Designing a minibinder against cystatin B2

The site on cystatin B2 from Calyptratae poses a mixed chemical problem. Much of it consists of loops, where glycines leave polar backbone accessible among prolines, nonpolar side chains and charged arginines. A helical binder has to cover the greasy patches without stranding polar groups away from both water and hydrogen-bond partners. Every structure and binding outcome here is a computed prediction, and none comes from experiment.

Target sequence: MTEEIQQRRPIRPGGRTPITDLTDVEVTLNKSLLKLAAGEGPTFKIANIHSATKQIVCGSRTEINADLTNGVGETKEYRVIIWSQPWLPDGIQVTFQCEGEPEIVRKHSP

Starting binder: QSQEELDEILEKFMYKMMQKLSLEEKEFVTKEMNYIMEELYEELEIELEKVDDEEAEMKLFKKYFNLMMKDAKIMVKEAKKLFQ

Modelled complex:
Amino acid sequence: MTEEIQQRRPIRPGGRTPITDLTDVEVTLNKSLLKLAAGEGPTFKIANIHSATKQIVCGSRTEINADLTNGVGETKEYRVIIWSQPWLPDGIQVTFQCEGEPEIVRKHSP
Amino acid sequence: QSQEELDEILEKFMYKMMQKLSLEEKEFVTKEMNYIMEELYEELEIELEKVDDEEAEMKLFKKYFNLMMKDAKIMVKEAKKLFQ
């Protein structure tokens, strides 16, 4: 059954699209992780990035599925949400979600 | 032409528009546009369920892209009136 052989470009609800160049995602996530580690934390290192999506809202919202290593060497899978409104002073909001743990929300400057 | 191209245009437009505003104006427009864009994307999702070909889907996306651009310009005008 091959009813739609051509490769469709999905229009995603809310304008969310996959990011194909994960190198740029790694750079962006690392910048946020460094700023948070210098402030309130948490302290994470990227072990691997599995996938990411971008959504243009008022600003941009990047959702990242990644393995992050904490300060005691434990590596866990996180959903990281970076909501960037770079025209505001604390316009970058980073949310860390891991199954079985409370959500962590932080803000930092652009 | 593509969703990705329209997204880039919208992102750049919003950023450039906001750079011209005072902090109070940025905060106002940001708050209003957060609400407006969420509402418009919800409407778009409903309309997309009513069509099933790529051309119709792209026309809907372009329609709502233009509405977002228009509403952003309106909110800037309202912010200028409110804080000037």

The binder has 84 residues in three helices. Helix 1 lies against target Ile56 and reaches target Trp87. Helix 2 runs from target Pro89 past Cys58 to Pro13, and helix 3 meets target Ile11. Mutations always refer to the binder. Each mutant is built from and compared with the reference, the best design so far, which begins as the starting binder.

Q: Does Thr30Tyr improve predicted recognition of the target?

A: No, predicted recognition worsens greatly. In helix 2, Thr30 rests against target Cys58 and hydrogen-bonds to target Trp87. With tyrosine, no reliable bound arrangement emerges. The ring probably cannot fit where threonine makes its short polar contact.

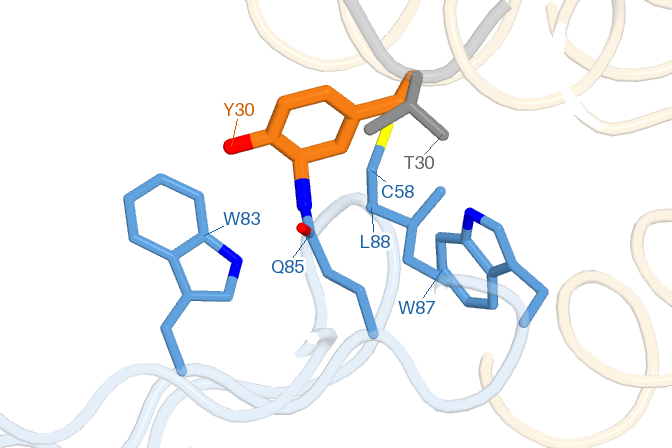
Thr30Tyr near target Cys58, Gln85 and Trp87, with the old side chain gray, the new one orange and target residues blue. Only one of the repeated predictions is pictured each time, with dashes for its possible hydrogen bonds; the text counts only contacts that most of the models share.

Q: Is Ser2Gln positive, negative or null for predicted affinity?

A: Negative, most likely. Position 2 lies in the loop before helix 1, and neither residue keeps contact with the target. Binder Glu45 gains a salt bridge to target Arg12, so the contacts do not explain the decline.

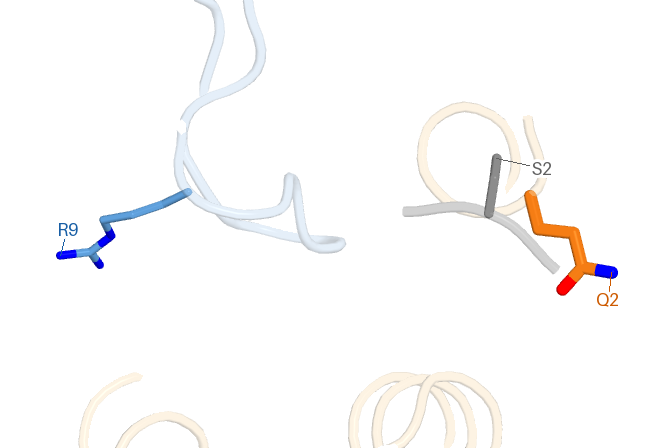
Ser2Gln with target Arg9.

Q: Is the mutant with Leu10Tyr and Glu54Ala predicted to bind worse than the reference?

A: Yes, it is predicted to be worse. In helix 1, Tyr10 lies against target Ile56 as leucine does. In helix 3, alanine gives up the hydrogen bond from Glu54 to the backbone of target Arg9. Binder Glu11 gains a hydrogen bond to target Ser60 and binder Met37 reaches target Ile56, but binder Asn34 loses its bond to target Gln85. The losses may outweigh the gains, though neither mutation can be blamed alone.

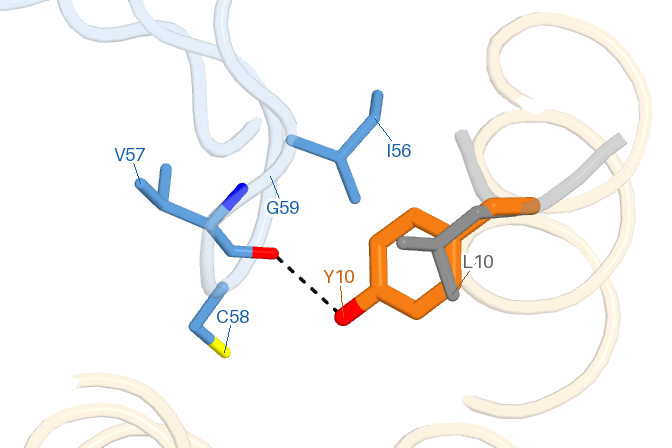
Leu10Tyr near target Ile56 to Gly59, with the old binder laid onto the new pose.

Q: Will Ser2Arg with Leu23Phe let the binder engage the target more strongly?

A: No, weaker engagement is predicted. Arg2 finds no lasting partner, and Phe23 in helix 2 meets target Pro89 just as leucine does. The larger side chains add no partners, while binder Phe61 loses contact with target Ile11. Either mutation could be responsible.

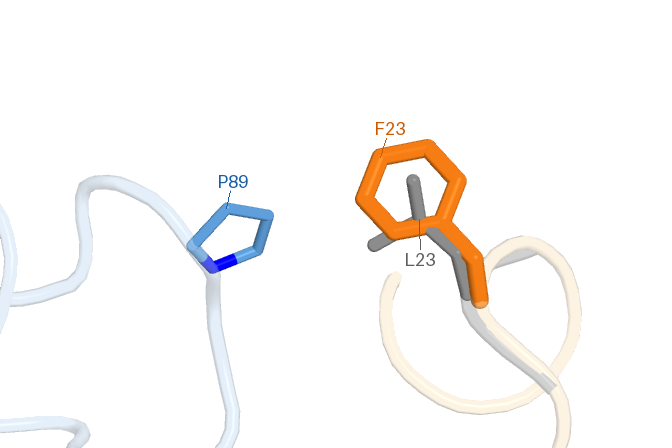
Leu23Phe beside target Pro89, with the old binder laid onto the new pose.

Q: Does Asp7Thr confer better recognition of the target?

A: No, modelled recognition worsens. Both residues lean on target Ile56 from helix 1, but in the mutant, binder Gln3 and Phe61 let go of target Ile11. The cost may therefore be indirect, through poorer seating of the target's N-terminal loop.

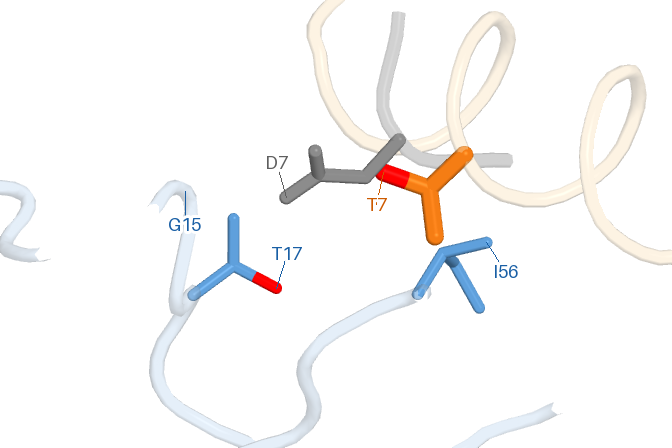
Asp7Thr with target Gly15, Thr17 and Ile56.

Q: How does Met37Pro rate for predicted affinity: positive, negative or null?

A: Strongly negative, most likely. Met37 covers target Val57 and Cys58 from the middle of helix 2, and the proline mutant cannot be placed on the target with confidence. Proline lacks both methionine's reach and the backbone NH that a helix needs, so it probably harms the packing and the helix together.

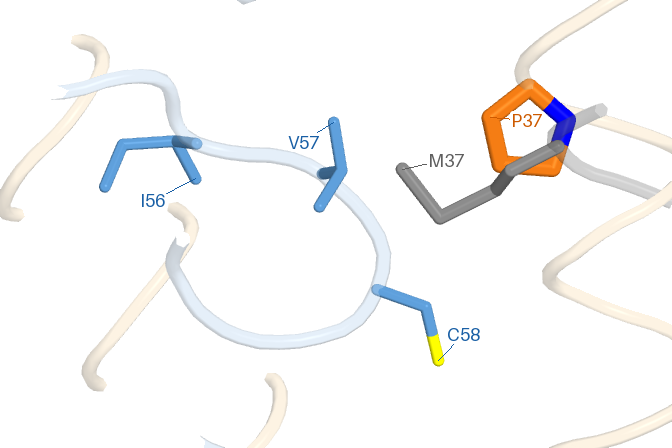
Met37Pro beside target Ile56, Val57 and Cys58.

Q: Is the Ile46Lys mutant expected to bind worse than the reference?

A: No, it is predicted to be about equivalent, and it is not kept. Neither residue at this helix 2 position holds the target, which may be why a charge is tolerated.

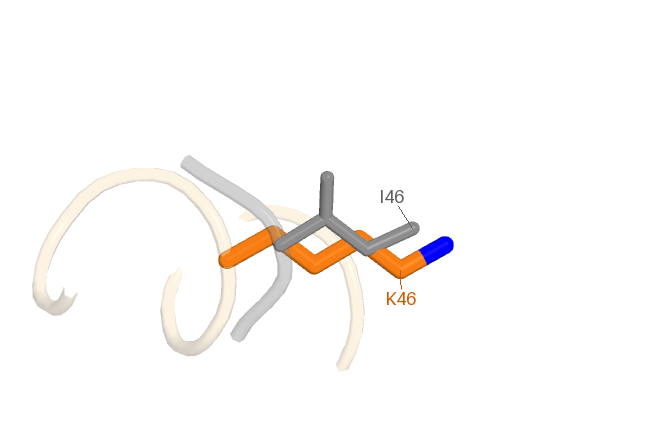
Ile46Lys, with no target residue close enough to draw.

Q: Will Met75Lys strengthen engagement with the target?

A: Yes, stronger engagement is predicted, and this mutant becomes the reference. Neither residue at this helix 3 position has a lasting target contact, so the interface offers no explanation. Lysine might suit the binder's own surface or fold better, but that is conjecture.

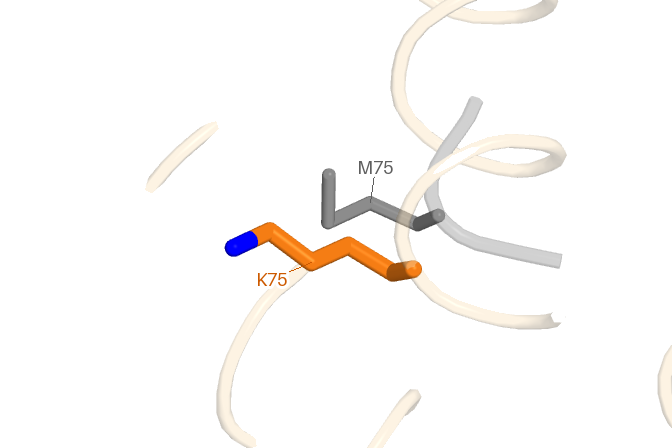
Met75Lys, with no target residue near enough to show.

Q: Does Glu57Tyr improve recognition of the target?

A: No, predicted recognition is essentially unaffected, and the reference stands. In helix 3, Glu57 only grazes target Arg9, whereas tyrosine lies against target Arg12. Aromatic rings often pair well with arginine, but a new contact need not bring a net gain.

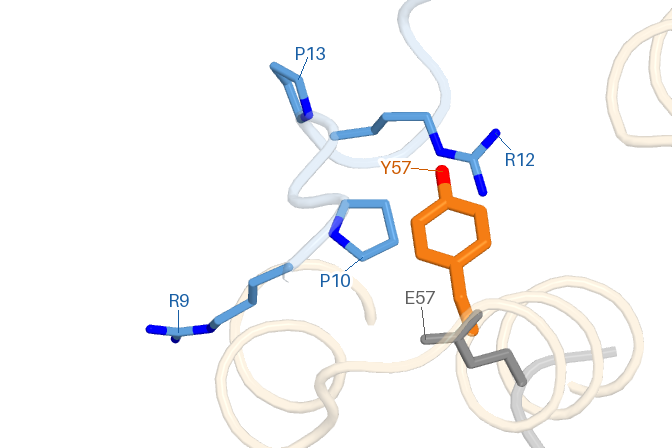
Glu57Tyr with target Arg9, Pro10, Arg12 and Pro13.

Q: Is Leu23Ile positive, negative or null for computed affinity?

A: Null, most likely, so leucine stays. Both isomers touch target Pro89, suggesting that this nonpolar contact is indifferent to where the side chain branches.

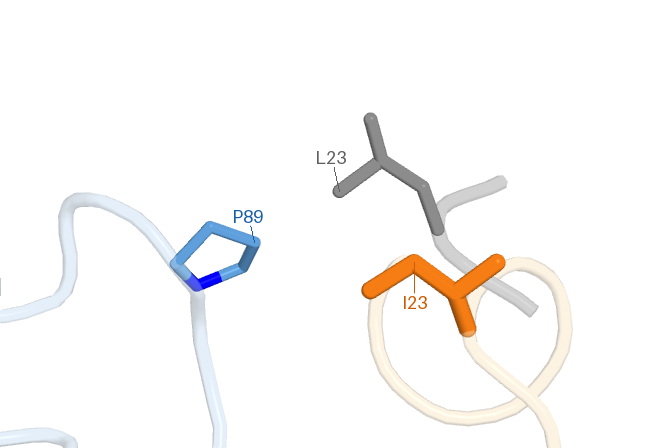
Leu23Ile beside target Pro89.

Q: Is the Thr30Leu mutant predicted to be a poorer binder than the reference?

A: Yes, it is predicted to be far poorer. Thr30 hydrogen-bonds to target Trp87 in the reference, while leucine yields no dependable complex. Leucine is smaller than tyrosine, so an oversized ring cannot be the whole problem here. Both mutations add bulk and remove a hydroxyl close to the backbone, and both effects may matter.

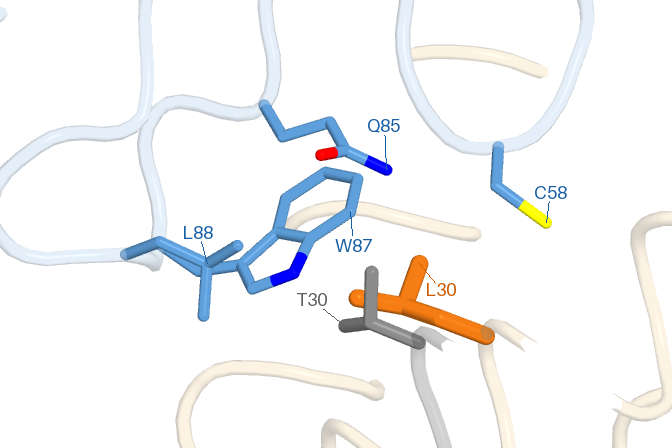
Thr30Leu among target Cys58, Gln85, Trp87 and Leu88.

Q: Will Met14Gln with Glu27Phe let the binder hold the target more strongly?

A: Yes, a stronger hold is predicted, and both mutations join Met75Lys in the reference. In helix 1, Met14 only brushes target Cys58. Gln14 hydrogen-bonds to the backbone of target Val57 and Gly59 while fitting against target Cys58 and Trp87. In helix 2, Glu27 scarcely reaches target Leu88, whereas Phe27 covers both Leu88 and Pro89 of the target. Binder Lys26 loses its hydrogen bond to the backbone of target Trp87.

Each change makes chemical sense. An amide can both donate and accept hydrogen bonds with open backbone, and a phenyl ring suits a greasy patch better than a carboxylate does. Because they arrive together, their separate shares are unknown.

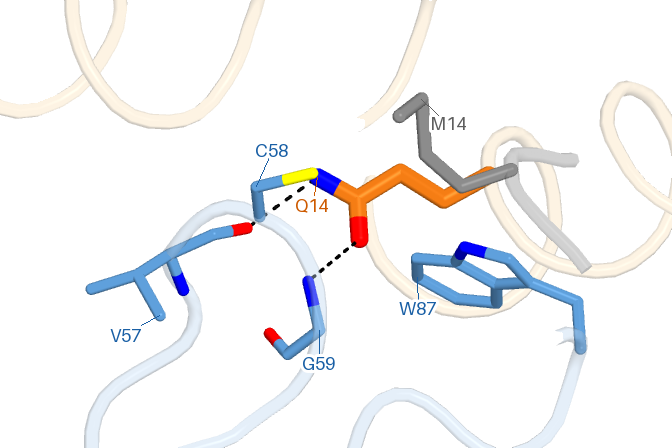
Met14Gln with target Val57, Cys58, Gly59 and Trp87.

Q: Does Thr30Ile confer improved recognition?

A: No, predicted recognition worsens. Isoleucine keeps threonine's contact with target Leu88 and adds target Cys58 and Gln85, but loses the hydrogen bond to target Trp87. Although binder Lys26 regains its backbone bond, binder Leu23 and Phe27 leave target Pro89, and binder Asn34 leaves target Trp83. Isoleucine branches as threonine does, so this result again suggests that small size and the hydroxyl count.

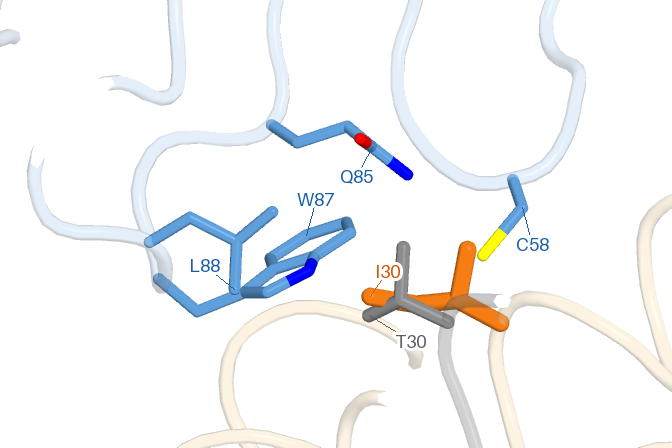
Thr30Ile among target Cys58, Gln85, Trp87 and Leu88.

Q: How does Glu45Asp rate for predicted affinity: positive, negative or null?

A: Positive, most likely, and it is carried into the reference. Both acids touch target Pro13 from helix 2, but aspartate adds a hydrogen bond to the backbone of target Gly14. Binder Gln3 also gains contact with target Thr17, and binder Leu48 with target Ile11. With charge unchanged, the shorter side chain probably places its carboxylate better against this loop.

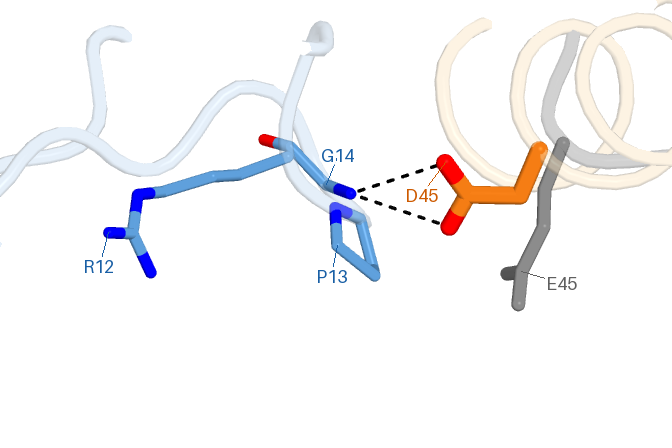
Glu45Asp beside target Arg12, Pro13 and Gly14.

Q: Is the Ser2Thr mutant computed to bind worse than the reference?

A: No, predicted binding is about equal, and serine stays. Neither residue has a steady target partner. Serine and threonine both cap helix starts well, unlike glutamine and arginine, which could account for the pattern at position 2.

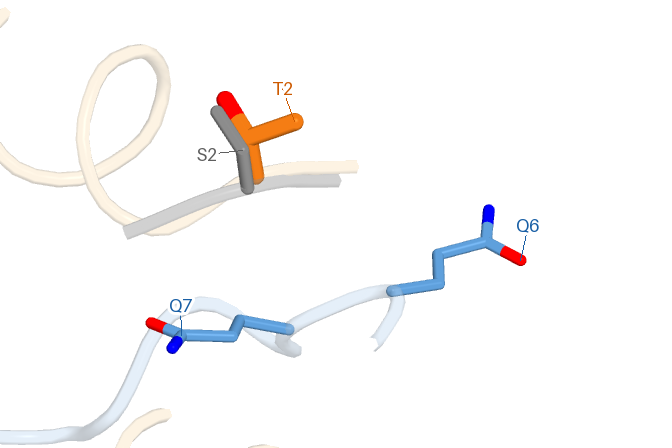
Ser2Thr with target Gln6 and Gln7.

Q: Will Asp7Pro with Leu10Tyr make the binder engage more strongly?

A: No, much weaker engagement is predicted. Both positions still touch target Ile56, and binder Gln14 gains contact with target Cys58. However, binder Gln3 loses target Ile11 and Thr17, along with its hydrogen bond to the backbone of target Gly15. Proline may distort the start of helix 1, but Leu10Tyr appears in an earlier unfavorable pair and may contribute too.

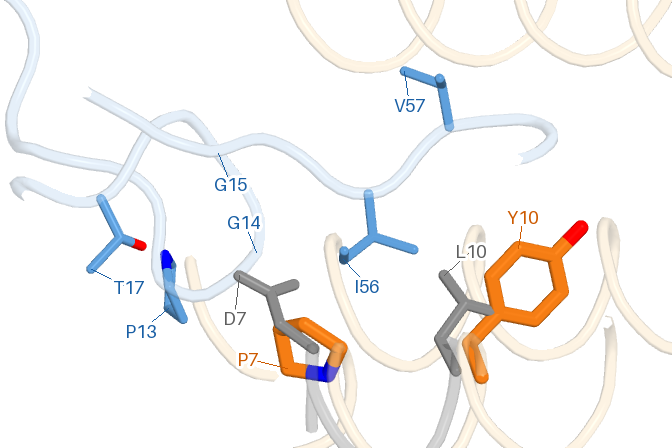
Asp7Pro and Leu10Tyr near target Gly15, Thr17, Ile56 and Val57.

Q: Does Glu4Asp improve recognition of the target?

A: No, modelled recognition is about the same, and glutamate stays. In helix 1, Glu4 forms a salt bridge with target Arg9, while aspartate merely skims target Thr17. The bridge seems to add little, perhaps because water competes for both charges.

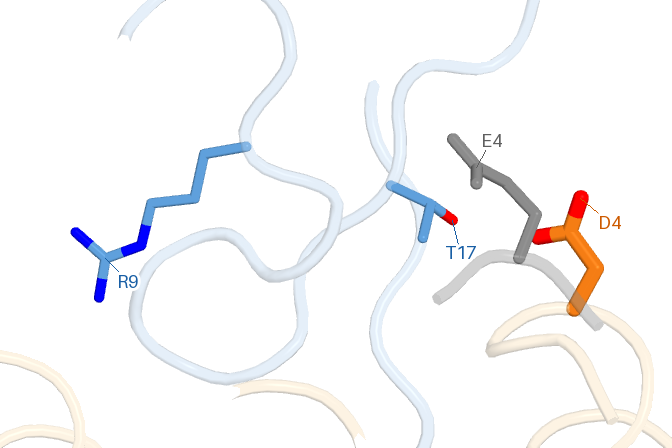
Glu4Asp with target Arg9 and Thr17.

Q: Is Glu57Gly with Phe61Tyr positive, negative or null for predicted affinity?

A: Null, most likely, and neither is kept. In the reference's helix 3, Glu57 touches target Pro10 and Ile11 and hydrogen-bonds to the latter's backbone, while Phe61 also rests on target Ile11. The mutant shifts on the target, with Gly57 hardly reaching target Pro13 and Tyr61 covering target Pro13 and Gly14. Binder Gln3 trades target Ile11 for the same pair, bonding to the Gly14 backbone. Binder Tyr41 loses target Gly15, and binder Asp45 loses target Pro13. The gains and losses appear to cancel.

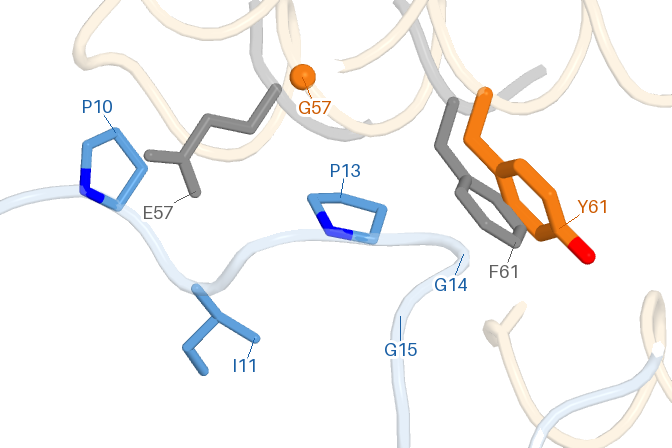
Phe61Tyr and Glu57Gly with target Pro10, Ile11, Pro13 and Gly14.

The best design overall carries Met14Gln, Glu27Phe, Glu45Asp and Met75Lys. It is predicted to bind far better than the starting binder, with a confidently modelled interface.

Final binder: QSQEELDEILEKFQYKMMQKLSLEEKFFVTKEMNYIMEELYEELDIELEKVDDEEAEMKLFKKYFNLMMKDAKIKVKEAKKLFQ

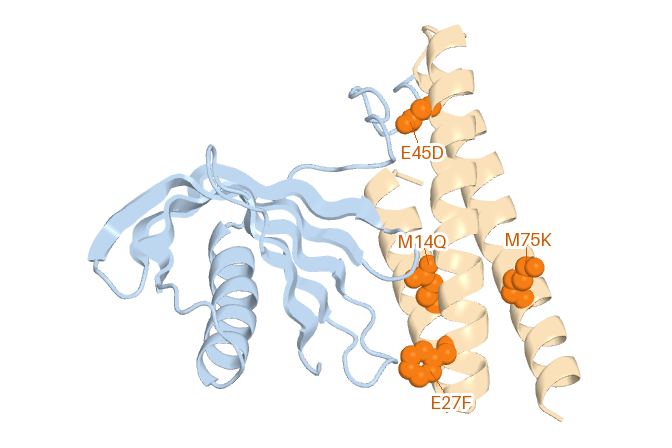
The final complex, with the target pale blue, the binder pale orange and side chains that differ from the start as orange spheres.

The predictions favor a binder that combines nonpolar packing with hydrogen bonds to the target's backbone. At the center, binder Leu10, Met33, Met37 and Tyr41 cover target Ile56 to Cys58, while Tyr41 and the Gln14 amide bond to nearby target backbone. Along target Trp87 to Pro89, they favor leucine or isoleucine at binder position 23, a small, hydroxyl-bearing threonine at 30, and an aromatic ring at 27, tested only alongside Gln14. At the target's N-terminal loop, they favor a short acid at binder position 45, with binder Gln3, Leu48 and Phe61 gathered around target Ile11, although a shifted arrangement does about as well. Away from the interface, lysine is preferred to methionine at binder position 75.

The predictions argue against larger replacements for binder Thr30, proline within the contacting helices, threonine in place of binder Asp7, and long side chains at binder position 2. They favor side chains of the right length and polarity over those that merely touch more of the target.